# Designing a Nanobody Against Pseudomonas UmuD

The target, protein UmuD from Pseudomonas: MNIRAPHVYLVAITGESMQGVGIFDGDLAVVDRAIEPIHGHVVVALLNNEPVCKRLCKRGQEVVLLSENPKFPTRYVLEGDELSIWGVITSTVRRHV

The starting nanobody, numbered sequentially along its chain: EVQLVESGGGLVRAGGSLRLSCAASLRTDDVAPLASGWFRQDPGKEREFVAAIILSDGSTSYPDSVKGRFTISKDNARNAVYLQMNNLKPEDTAVYYCAVAVLYSPRSRQYDYWGQGTQVTVSS

Folding the sequences together gives this model.
């Protein structure tokens, strides 16, 4: 993996919304903007210019952003929202020291 | 929505000191800023890099023009970043902007979100 490639980005994960898929507070996530986002990918999305980390669910024409923690609500994309699926998370790094 | 508010600017005599503050309001529950920095700009000139800090490990960088005089630091409890500016010179007169990188490119080291700026004026 070449983290210096122009389509590769890093984001710092906070909170517990994705812990059900092994993504935890304090993790560093690797995002690849060259990968076409498809149903089931974990993505960084910009919802009304706010970055979020969610699982992408495509149901026909509807896009739904899922948390991987039952304590967190599903994000529906409502009329008037601006949504961009910004990039696909391919891996995460956790420091133990 | 990410908002950055700078404070601490003002008028100071050459040789003096100022401390700038940048308070970040990040409303997302999933993603935190990875890096923060300070930039400055005189009217009619290009924006100049002044200082950067990697928020996860505290590592810093500075250009030669301010190294040894300026110090960037963070306060995680207040979600704030500071720029301590010592031994100020008239050449340091500028609007100072704070910035954060949330969607961080290691190759380009670009910043995603910017404050509105705070004026620093250093008189002789």
């Amino acid at each position: 993996m070449n983290i210096r490639a122009p389509h590769v980005y890093l984001v710092a994960i906070t909170g517990e919304s994705m812990q059900g898929v092994g993504i935890f507070d304090g993790d560093l996530a690797v995002v690849d903007r060259a990968i076409e986002p498809i149903h089931g990918h974990v993505v960084v999305a910009l919802l009304n210019n706010e970055p979020v980390c969610k699982r992408l669910c495509k149901r026909g024409q509807e896009v739904v952003l899922l948390s991987e923690n039952p304590k967190f609500p599903t994000r529906y994309v409502l009329e008037g929202d601006e949504l961009s699926i910004w990039g696909v998370i391919t891996s995460t790094v956790r420091r133990h020291v | 929505e990410v908002q950055l508010v700078e404070s601490g600017g003002g008028l100071v005599r050459a040789g003096g000191s100022l401390r700038l503050s940048c308070a970040a309001s990040l409303r997302t529950d999933d993603v935190a800023p990875l890096a923060s920095g300070w930039f400055r700009q005189d009217p009619g000139k290009e924006r100049e890099f002044v200082a950067a800090i990697i928020l996860s490990d505290g590592s810093t960088s500075y250009p030669d023009s301010v190294k040894g005089r300026f110090t960037i630091s963070k306060d995680n409890a207040r979600n704030a970043v500071y720029l301590q500016m010592n031994n100020l010179k008239p050449e340091d007169t500028a609007v100072y902007y704070c910035a954060v990188a949330v969607l961080y490119s290691p190759r380009s080291r670009q910043y995603d979100y910017w404050g509105q700026g705070t004026q620093v004026t250093v008189s002789s």

Every complex described here is a computed model, and every binding outcome is a prediction drawn from those models rather than a measurement.

## Step 1

Q: What happens when the binder has methionine in place of Pro33 and tyrosine in place of Leu34 in CDR1, with valine in place of Tyr104 and aspartate in place of Pro106 in CDR3?

A: Predicted affinity decreases sharply, and the starting design remains the current lead. Leu34 originally rests against the target's Leu10 and Leu28, Tyr104 pairs backbones with that Leu10, and the prolines only graze the surface. The variant cannot be placed reliably, so the cause is unclear.

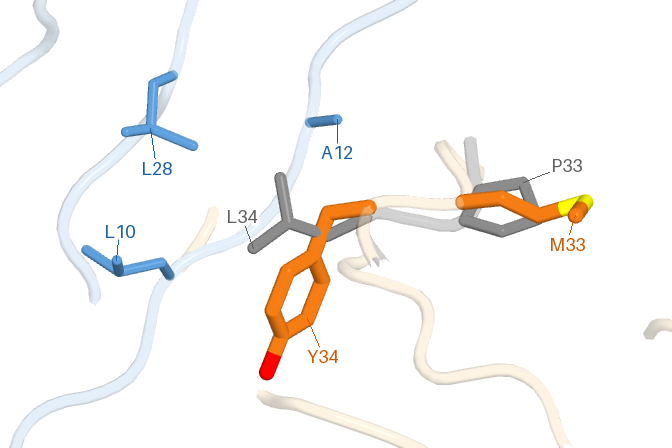
Tyrosine in place of Leu34 and methionine in place of Pro33, overlaid on the earlier pose, with old side chains gray, new ones orange, and target Leu10, Ala12 and Leu28 blue. The close-ups each come from a single predicted structure, whose polar contacts are dashed; the text counts only contacts that most of the models share.

## Step 2

Q: How does the binder fare with serine in place of Thr28 and asparagine in place of Asp30 in CDR1, plus proline in place of Tyr104 and histidine in place of Gln110 in CDR3?

A: It is a poorer predicted binder. Asn30 still hydrogen-bonds to the target's Thr14 and Ser17 but, being neutral, loses the salt bridge to Lys54. Pro104, which has no amide hydrogen, trades the backbone bond with target Leu10 for packing against Tyr9, Val11 and Trp86. Position 110 makes no lasting contact either way. Any of the losses could contribute.

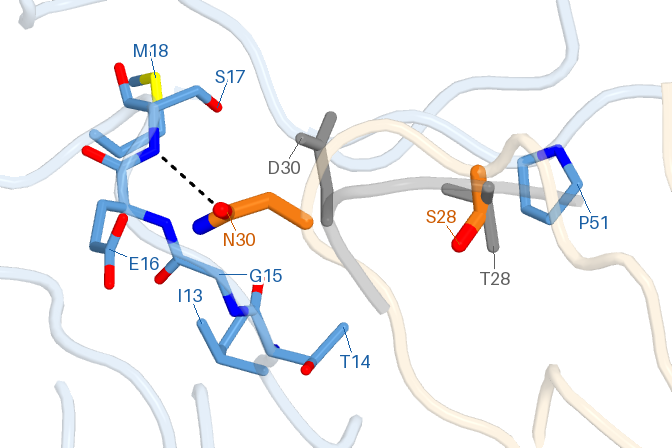
Asparagine in place of Asp30 and serine in place of Thr28, near target Thr14, Ser17 and Pro51.

## Step 3

Q: What about asparagine in place of Arg27, isoleucine in place of Asp30 and phenylalanine in place of Ala32 in CDR1, with valine in place of Tyr104?

A: This variant is far less likely to bind, by the model, and has no dependable pose. In the current lead, Asp30, Ala32 and Tyr104 pair backbones with the target's Thr14, Ala12 and Leu10. Bulky or branched replacements may disturb that alignment.

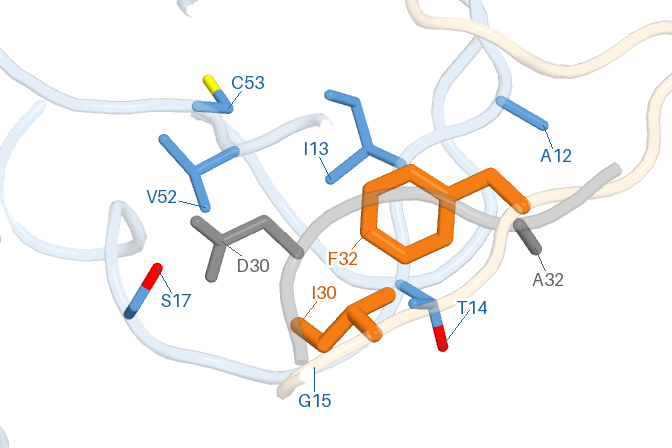
Isoleucine in place of Asp30 and phenylalanine in place of Ala32, laid onto the earlier pose by target Ala12, Thr14 and Ser17.

## Step 4

Q: Suppose CDR1 takes asparagine in place of Asp29 and methionine in place of Asp30, while CDR3 takes tyrosine in place of Ser105 and aspartate in place of Tyr113. What follows?

A: The design is far inferior by the score. Before the mutations, Asp30 pairs with target Lys54, Ser105 lies against target Tyr9, and Tyr113 bonds to the backbone of target Asn49. Removing neighboring negative charges from CDR1 may hurt, but no trustworthy complex emerges to show it.

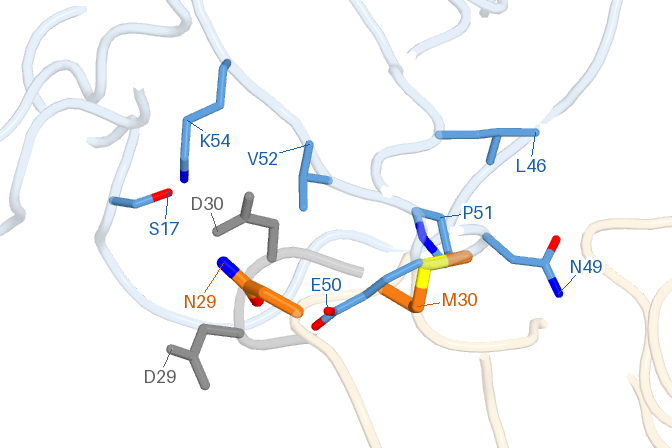
Methionine in place of Asp30 and asparagine in place of Asp29, superimposed on the earlier pose near target Ser17, Glu50 and Lys54.

## Step 5

Q: What does leucine in place of Asp30 do alone?

A: Predicted affinity decreases greatly. The aspartate hydrogen-bonds with the target's Thr14, Ser17 and Cys53 and forms a salt bridge with Lys54, whereas leucine merely leans on target Glu50. The binder's Thr28 also loses its hold on target Glu50 and Pro51. A bulky hydrophobic group seems to push the loop out of this polar site.

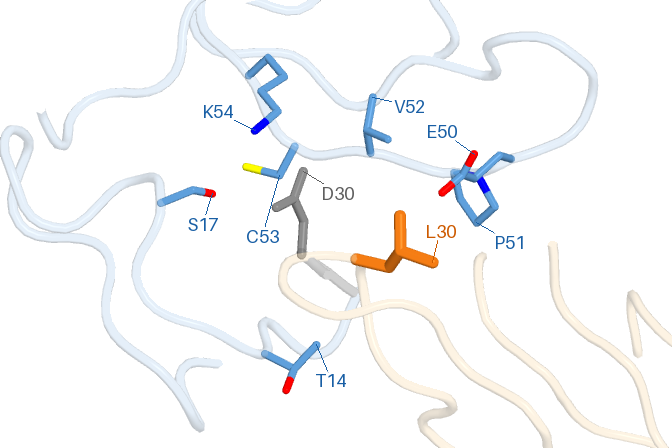
Leucine in place of Asp30, among target Thr14, Ser17, Glu50 and Lys54.

## Step 6

Q: What comes of aspartate in place of Ala32, together with arginine in place of Val102, phenylalanine in place of Tyr104 and aspartate in place of Arg107 in CDR3?

A: A much poorer predicted binder results. In the current lead, Ala32, Val102 and Arg107 sit against the target's Thr14, Pro51 and Pro6, respectively. With several charges altered at once and the new placement uncertain, no single mutation can be blamed.

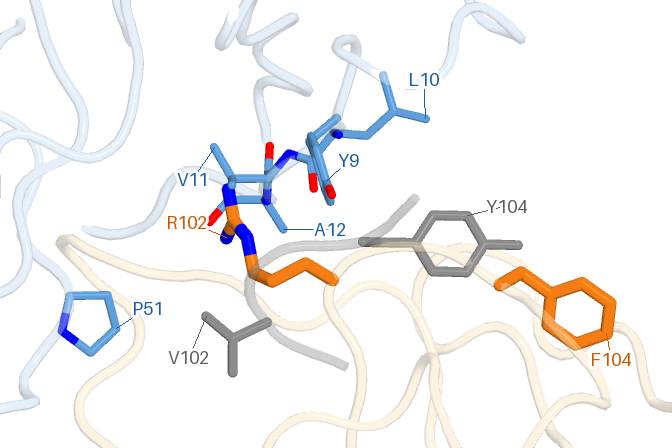
Arginine in place of Val102 and phenylalanine in place of Tyr104, overlaid on the earlier pose beside target Leu10 and Pro51.

## Step 7

Q: And if we combine just aspartate in place of Ala32 and proline in place of Tyr104?

A: By the model, the nanobody is much less likely to bind, and it finds no convincing position. Both original residues bond to the backbone of the target strand carrying Leu10 and Ala12. Proline cannot donate such a bond and aspartate generally favors strands poorly, so the pairing may come apart.

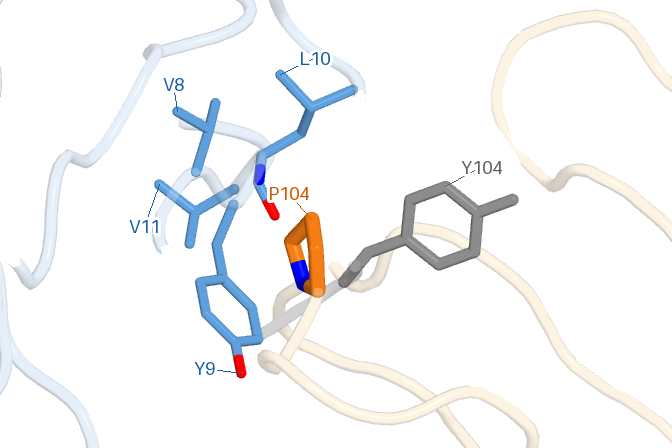
Proline in place of Tyr104, laid onto the earlier pose along target Val8, Tyr9, Leu10 and Val11.

## Step 8

Q: What is the effect of glycine in place of Pro106 in CDR3?

A: The variant is far inferior by the score, with no reliable pose. Pro106 only brushes the target's Ile3 and Leu10, so contacts do not explain this. Its rigid ring may hold CDR3 in a shape that flexible glycine cannot maintain.

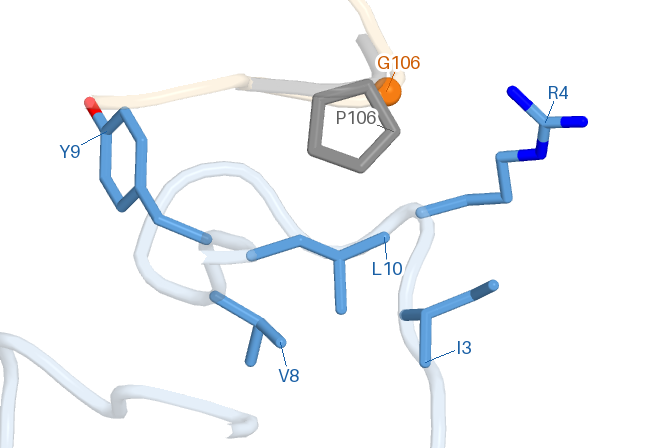
Glycine in place of Pro106, near target Ile3, Tyr9 and Leu10.

## Step 9

Q: What is the effect of glycine in place of Asp30 in CDR1?

A: Predicted affinity increases, and this design becomes the current lead. Gly30 keeps the backbone bond to target Thr14 while giving up the aspartate's other contacts. Its neighbors adjust: Asp29 pairs backbones with target Pro51 and touches target Val52, and Arg27 takes over from Thr28 against target Glu50. Since leucine also removes the charge and fares badly, glycine's small size or backbone freedom probably lets the loop settle.

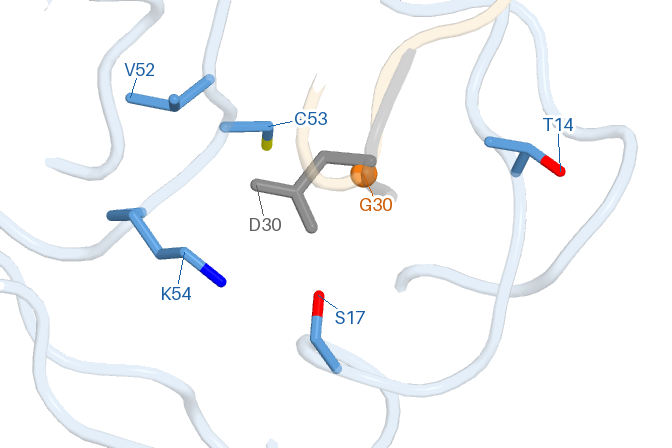
Glycine in place of Asp30, with target Thr14, Ser17, Val52, Cys53 and Lys54.

## Step 10

Q: With Gly30 carried forward, how do aspartate in place of Val102 and tryptophan in place of Tyr104 perform?

A: They give a far poorer predicted binder, whose position is unresolved. Val102 had been nestled against the target's Pro51 and Trp86, and Tyr104 bonded to its Leu10 backbone. A charge on that nonpolar patch, or a larger ring, may be hard for this version of CDR3 to accommodate.

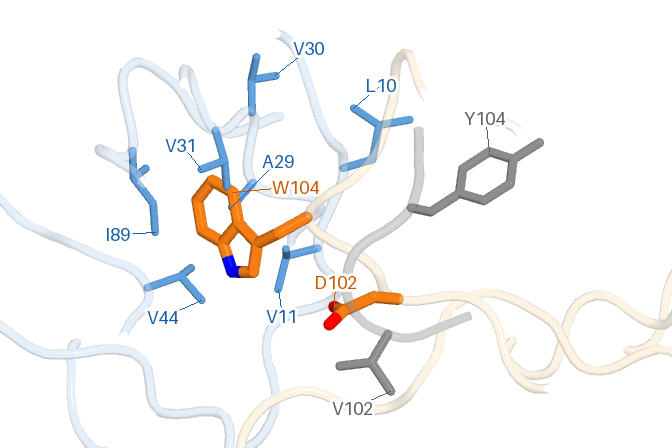
Tryptophan in place of Tyr104 and aspartate in place of Val102, superimposed on the earlier pose near target Leu10, Val11 and Val44.

## Step 11

Q: Consider lysine in place of Asp29, tyrosine in place of Ala32, lysine in place of Leu103 and phenylalanine in place of Tyr104. Which way does the prediction move?

A: Predicted affinity decreases steeply. In the current lead, Asp29 forms salt bridges with the target's Lys54 and Arg75, despite lying near its Glu50, and Leu103 of CDR3 rests on target Trp86. Lysine plausibly suits neither setting, though the variant's pose is too uncertain to tell.

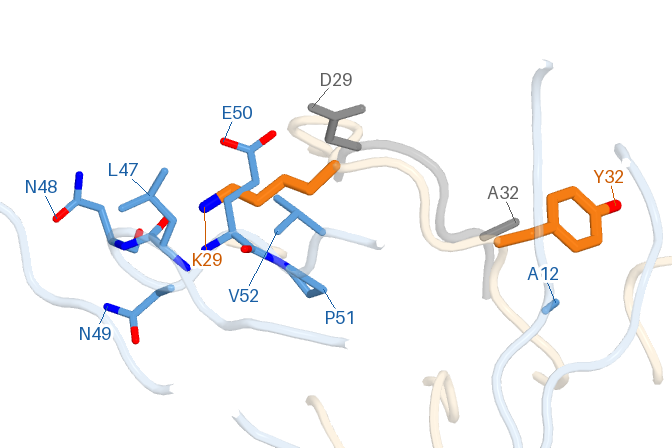
Lysine in place of Asp29 and tyrosine in place of Ala32, overlaid on the earlier pose by target Ala12, Glu50 and Pro51.

## Step 12

Q: What do we get from phenylalanine in place of Leu34 in CDR1 and tryptophan in place of Ser56 in CDR2?

A: The design is superior by the score, and both mutations join the current lead. Phe34 covers the same target residues as leucine: Leu10, Val11, Ala12 and Leu28. Where serine had no stable contact, Trp56 bonds to the backbone of target Gly26 and lies against the target's Asp27, Leu28 and Arg95. The wider interface probably helps, although neither mutation is tested alone.

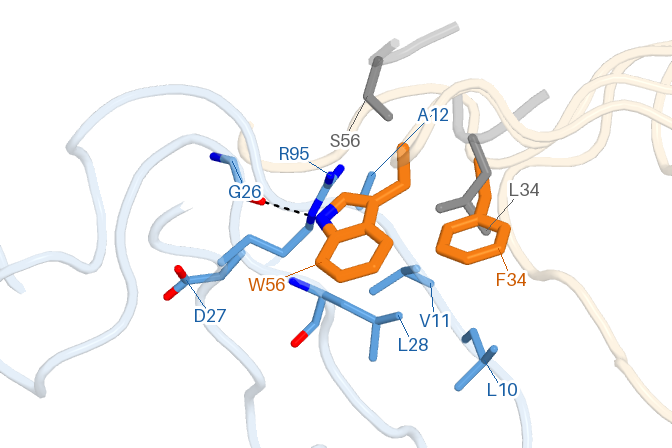
Phenylalanine in place of Leu34 and tryptophan in place of Ser56, with target Leu10, Gly26, Leu28 and Arg95.

## Step 13

Q: How about glutamine in place of Ser105 in CDR3?

A: Predicted affinity is essentially unchanged, so the current lead stays. The longer side chain keeps the contact with target Tyr9 and adds a hydrogen bond to the backbone of target Pro6. That bond may do little more than replace one to water.

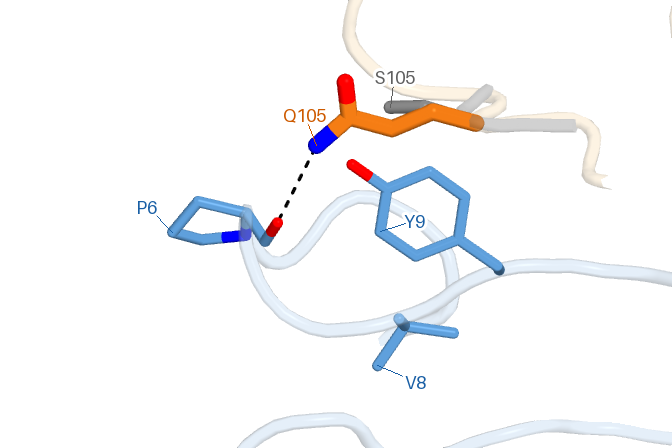
Glutamine in place of Ser105, beside target Pro6, Val8 and Tyr9.

## Step 14

Q: What if CDR3 has threonine in place of Leu103 and asparagine in place of Arg107?

A: The nanobody is less likely to bind, by the model. Leu103 reaches the target's Tyr9, Val11, Val31 and Trp86, of which threonine retains only Val11 and Trp86. Position 107 exchanges packing against target Pro6 for bonds to the backbone of target Arg4 and Ala5. Thinner hydrophobic packing is a plausible cause, but the mutations are not separated.

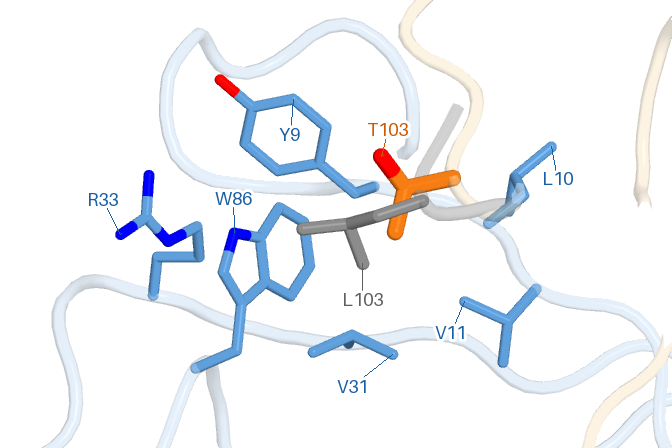
Threonine in place of Leu103, among target Tyr9, Val11, Val31 and Trp86.

## Step 15

Q: What comes of aspartate in place of Val102, tryptophan in place of Tyr104, glutamine in place of Ser105 and glutamate in place of Arg107, all in CDR3?

A: This is a better predicted binder and becomes the current lead. Glu107 forms a salt bridge with target Arg4, a residue that arginine would tend to repel. Gln105 bonds to the target backbone at Arg4, Ala5 and Val8. Trp104 adds packing to its backbone bond with target Leu10, while Asp102 keeps target Pro51 but loses Trp86.

The mutations at 102 and 104 fare badly in step 10, and Gln105 is neutral in step 13. Glu107 may tip the balance, but it is never tried alone, so the gain belongs to the combination.

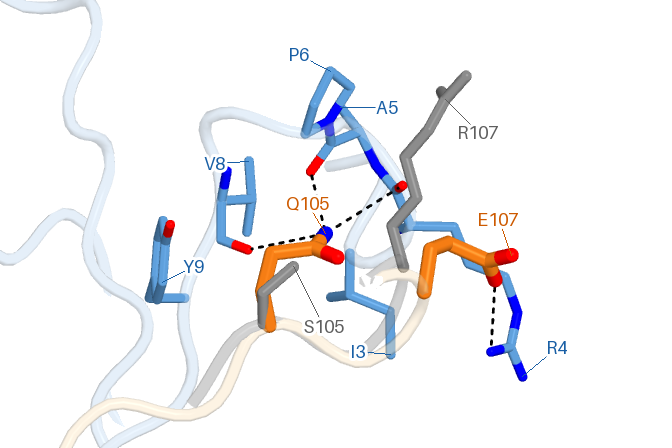
Glutamine in place of Ser105 and glutamate in place of Arg107, with target Arg4, Ala5, Pro6, Val8 and Tyr9.

## Step 16

Q: Back in CDR1, what does leucine in place of Asp29 do?

A: Predicted affinity decreases sharply. By now Asp29 hydrogen-bonds with the target's Glu16 backbone and Ser17 and pairs with its Lys54. Leucine's side chain can do none of this and only skims target Thr14. The binder's Arg27 also loses its salt bridge to target Glu50, suggesting that Asp29 anchors the surrounding loop.

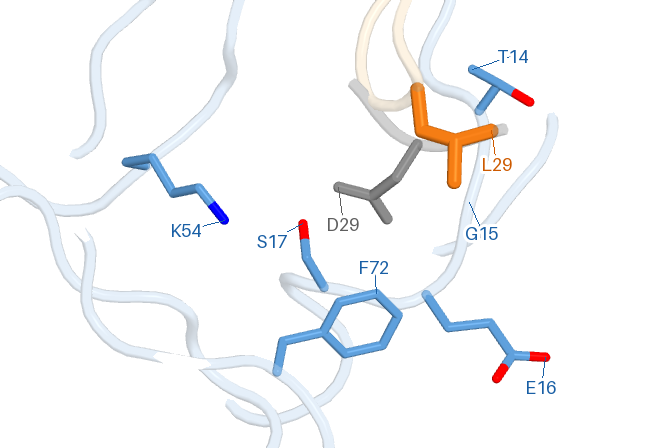
Leucine in place of Asp29, near target Glu16, Ser17, Lys54 and Phe72.

## Step 17

Q: How does the binder respond to serine in place of Thr28, tyrosine in place of Asp29, serine in place of Phe34 and glutamate in place of Leu103?

A: It is far inferior by the score, and no credible complex forms in the model. Thr28 has little contact to lose. The others supply the salt bridge to target Lys54 and packing around target Leu28 and Trp86, roles their replacements seem ill suited to fill.

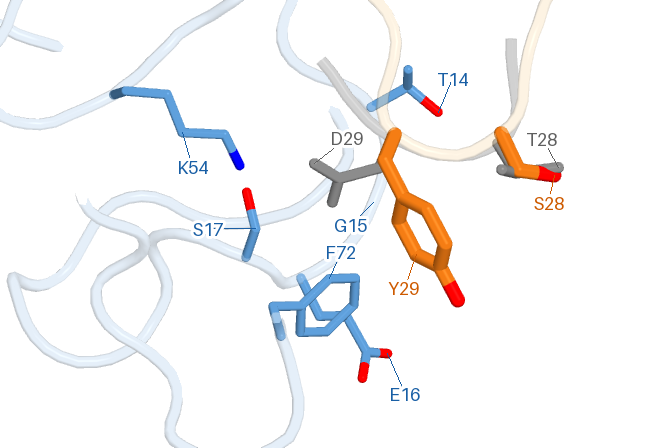
Tyrosine in place of Asp29 and serine in place of Thr28, laid onto the earlier pose by target Thr14, Ser17 and Lys54.

## Step 18

Q: What happens with phenylalanine in place of Trp56 in CDR2?

A: The variant is much less likely to bind, by the model. Phenylalanine touches the target's Leu10 and Leu28 and bonds through its own backbone to target Arg95. However, it lacks the ring NH that bonds to target Gly26, and packing against target Val93 and Arg95 disappears. The binder's Phe34 also loses most of its contacts, so tryptophan's size and donor group may position both rings.

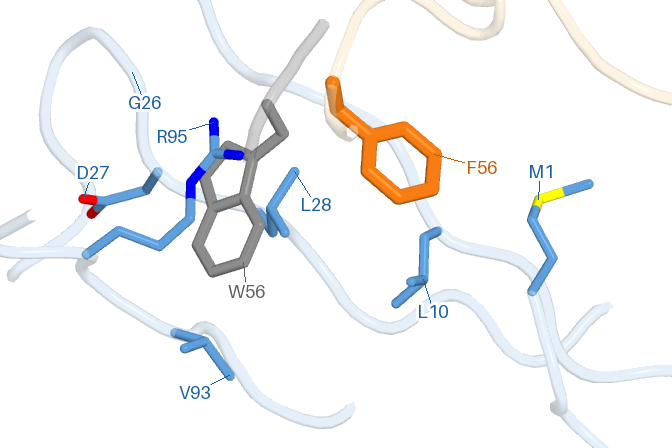
Phenylalanine in place of Trp56, with target Leu10, Gly26, Leu28, Val93 and Arg95.

## The resulting design

The best design comes from step 15 and is a far better predicted binder than the start, with a confidently modeled interface. It carries Gly30, Phe34, Trp56, Asp102, Trp104, Gln105 and Glu107.

Its sequence: EVQLVESGGGLVRAGGSLRLSCAASLRTDGVAPFASGWFRQDPGKEREFVAAIILWDGSTSYPDSVKGRFTISKDNARNAVYLQMNNLKPEDTAVYYCAVADLWQPESRQYDYWGQGTQVTVSS

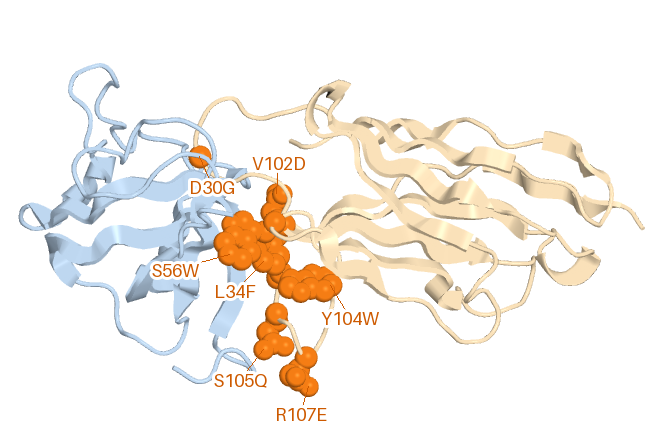
The whole final complex, with the target pale blue, the binder pale orange, and side chains that differ from the start as orange spheres.

## What UmuD wants from a binder

The predictions favor backbone pairing from binder positions 30, 32 and 104 to the target's Thr14, Ala12 and Leu10, with glycine at 30, alanine at 32 and an aromatic residue at 104. Around this they favor hydrophobic packing: Phe34 over target Leu10 and Leu28, Leu103 against target Trp86, and Trp56 beside target Leu28, where it can also bond to target Gly26.

At the polar sites, the models prefer complementary partners: Asp29 for target Ser17 and Lys54, and, within the combined CDR3 mutations, Glu107 for target Arg4 and Gln105 for the nearby backbone.

They disfavor leucine at 29 or 30, phenylalanine at 56 and glycine in place of Pro106. Combinations with a large or charged residue at 32, a polar one at 103, or proline or valine at 104 also fare poorly. Asp102 with Trp104 is favored only alongside Gln105 and Glu107, so these CDR3 mutations are best judged together.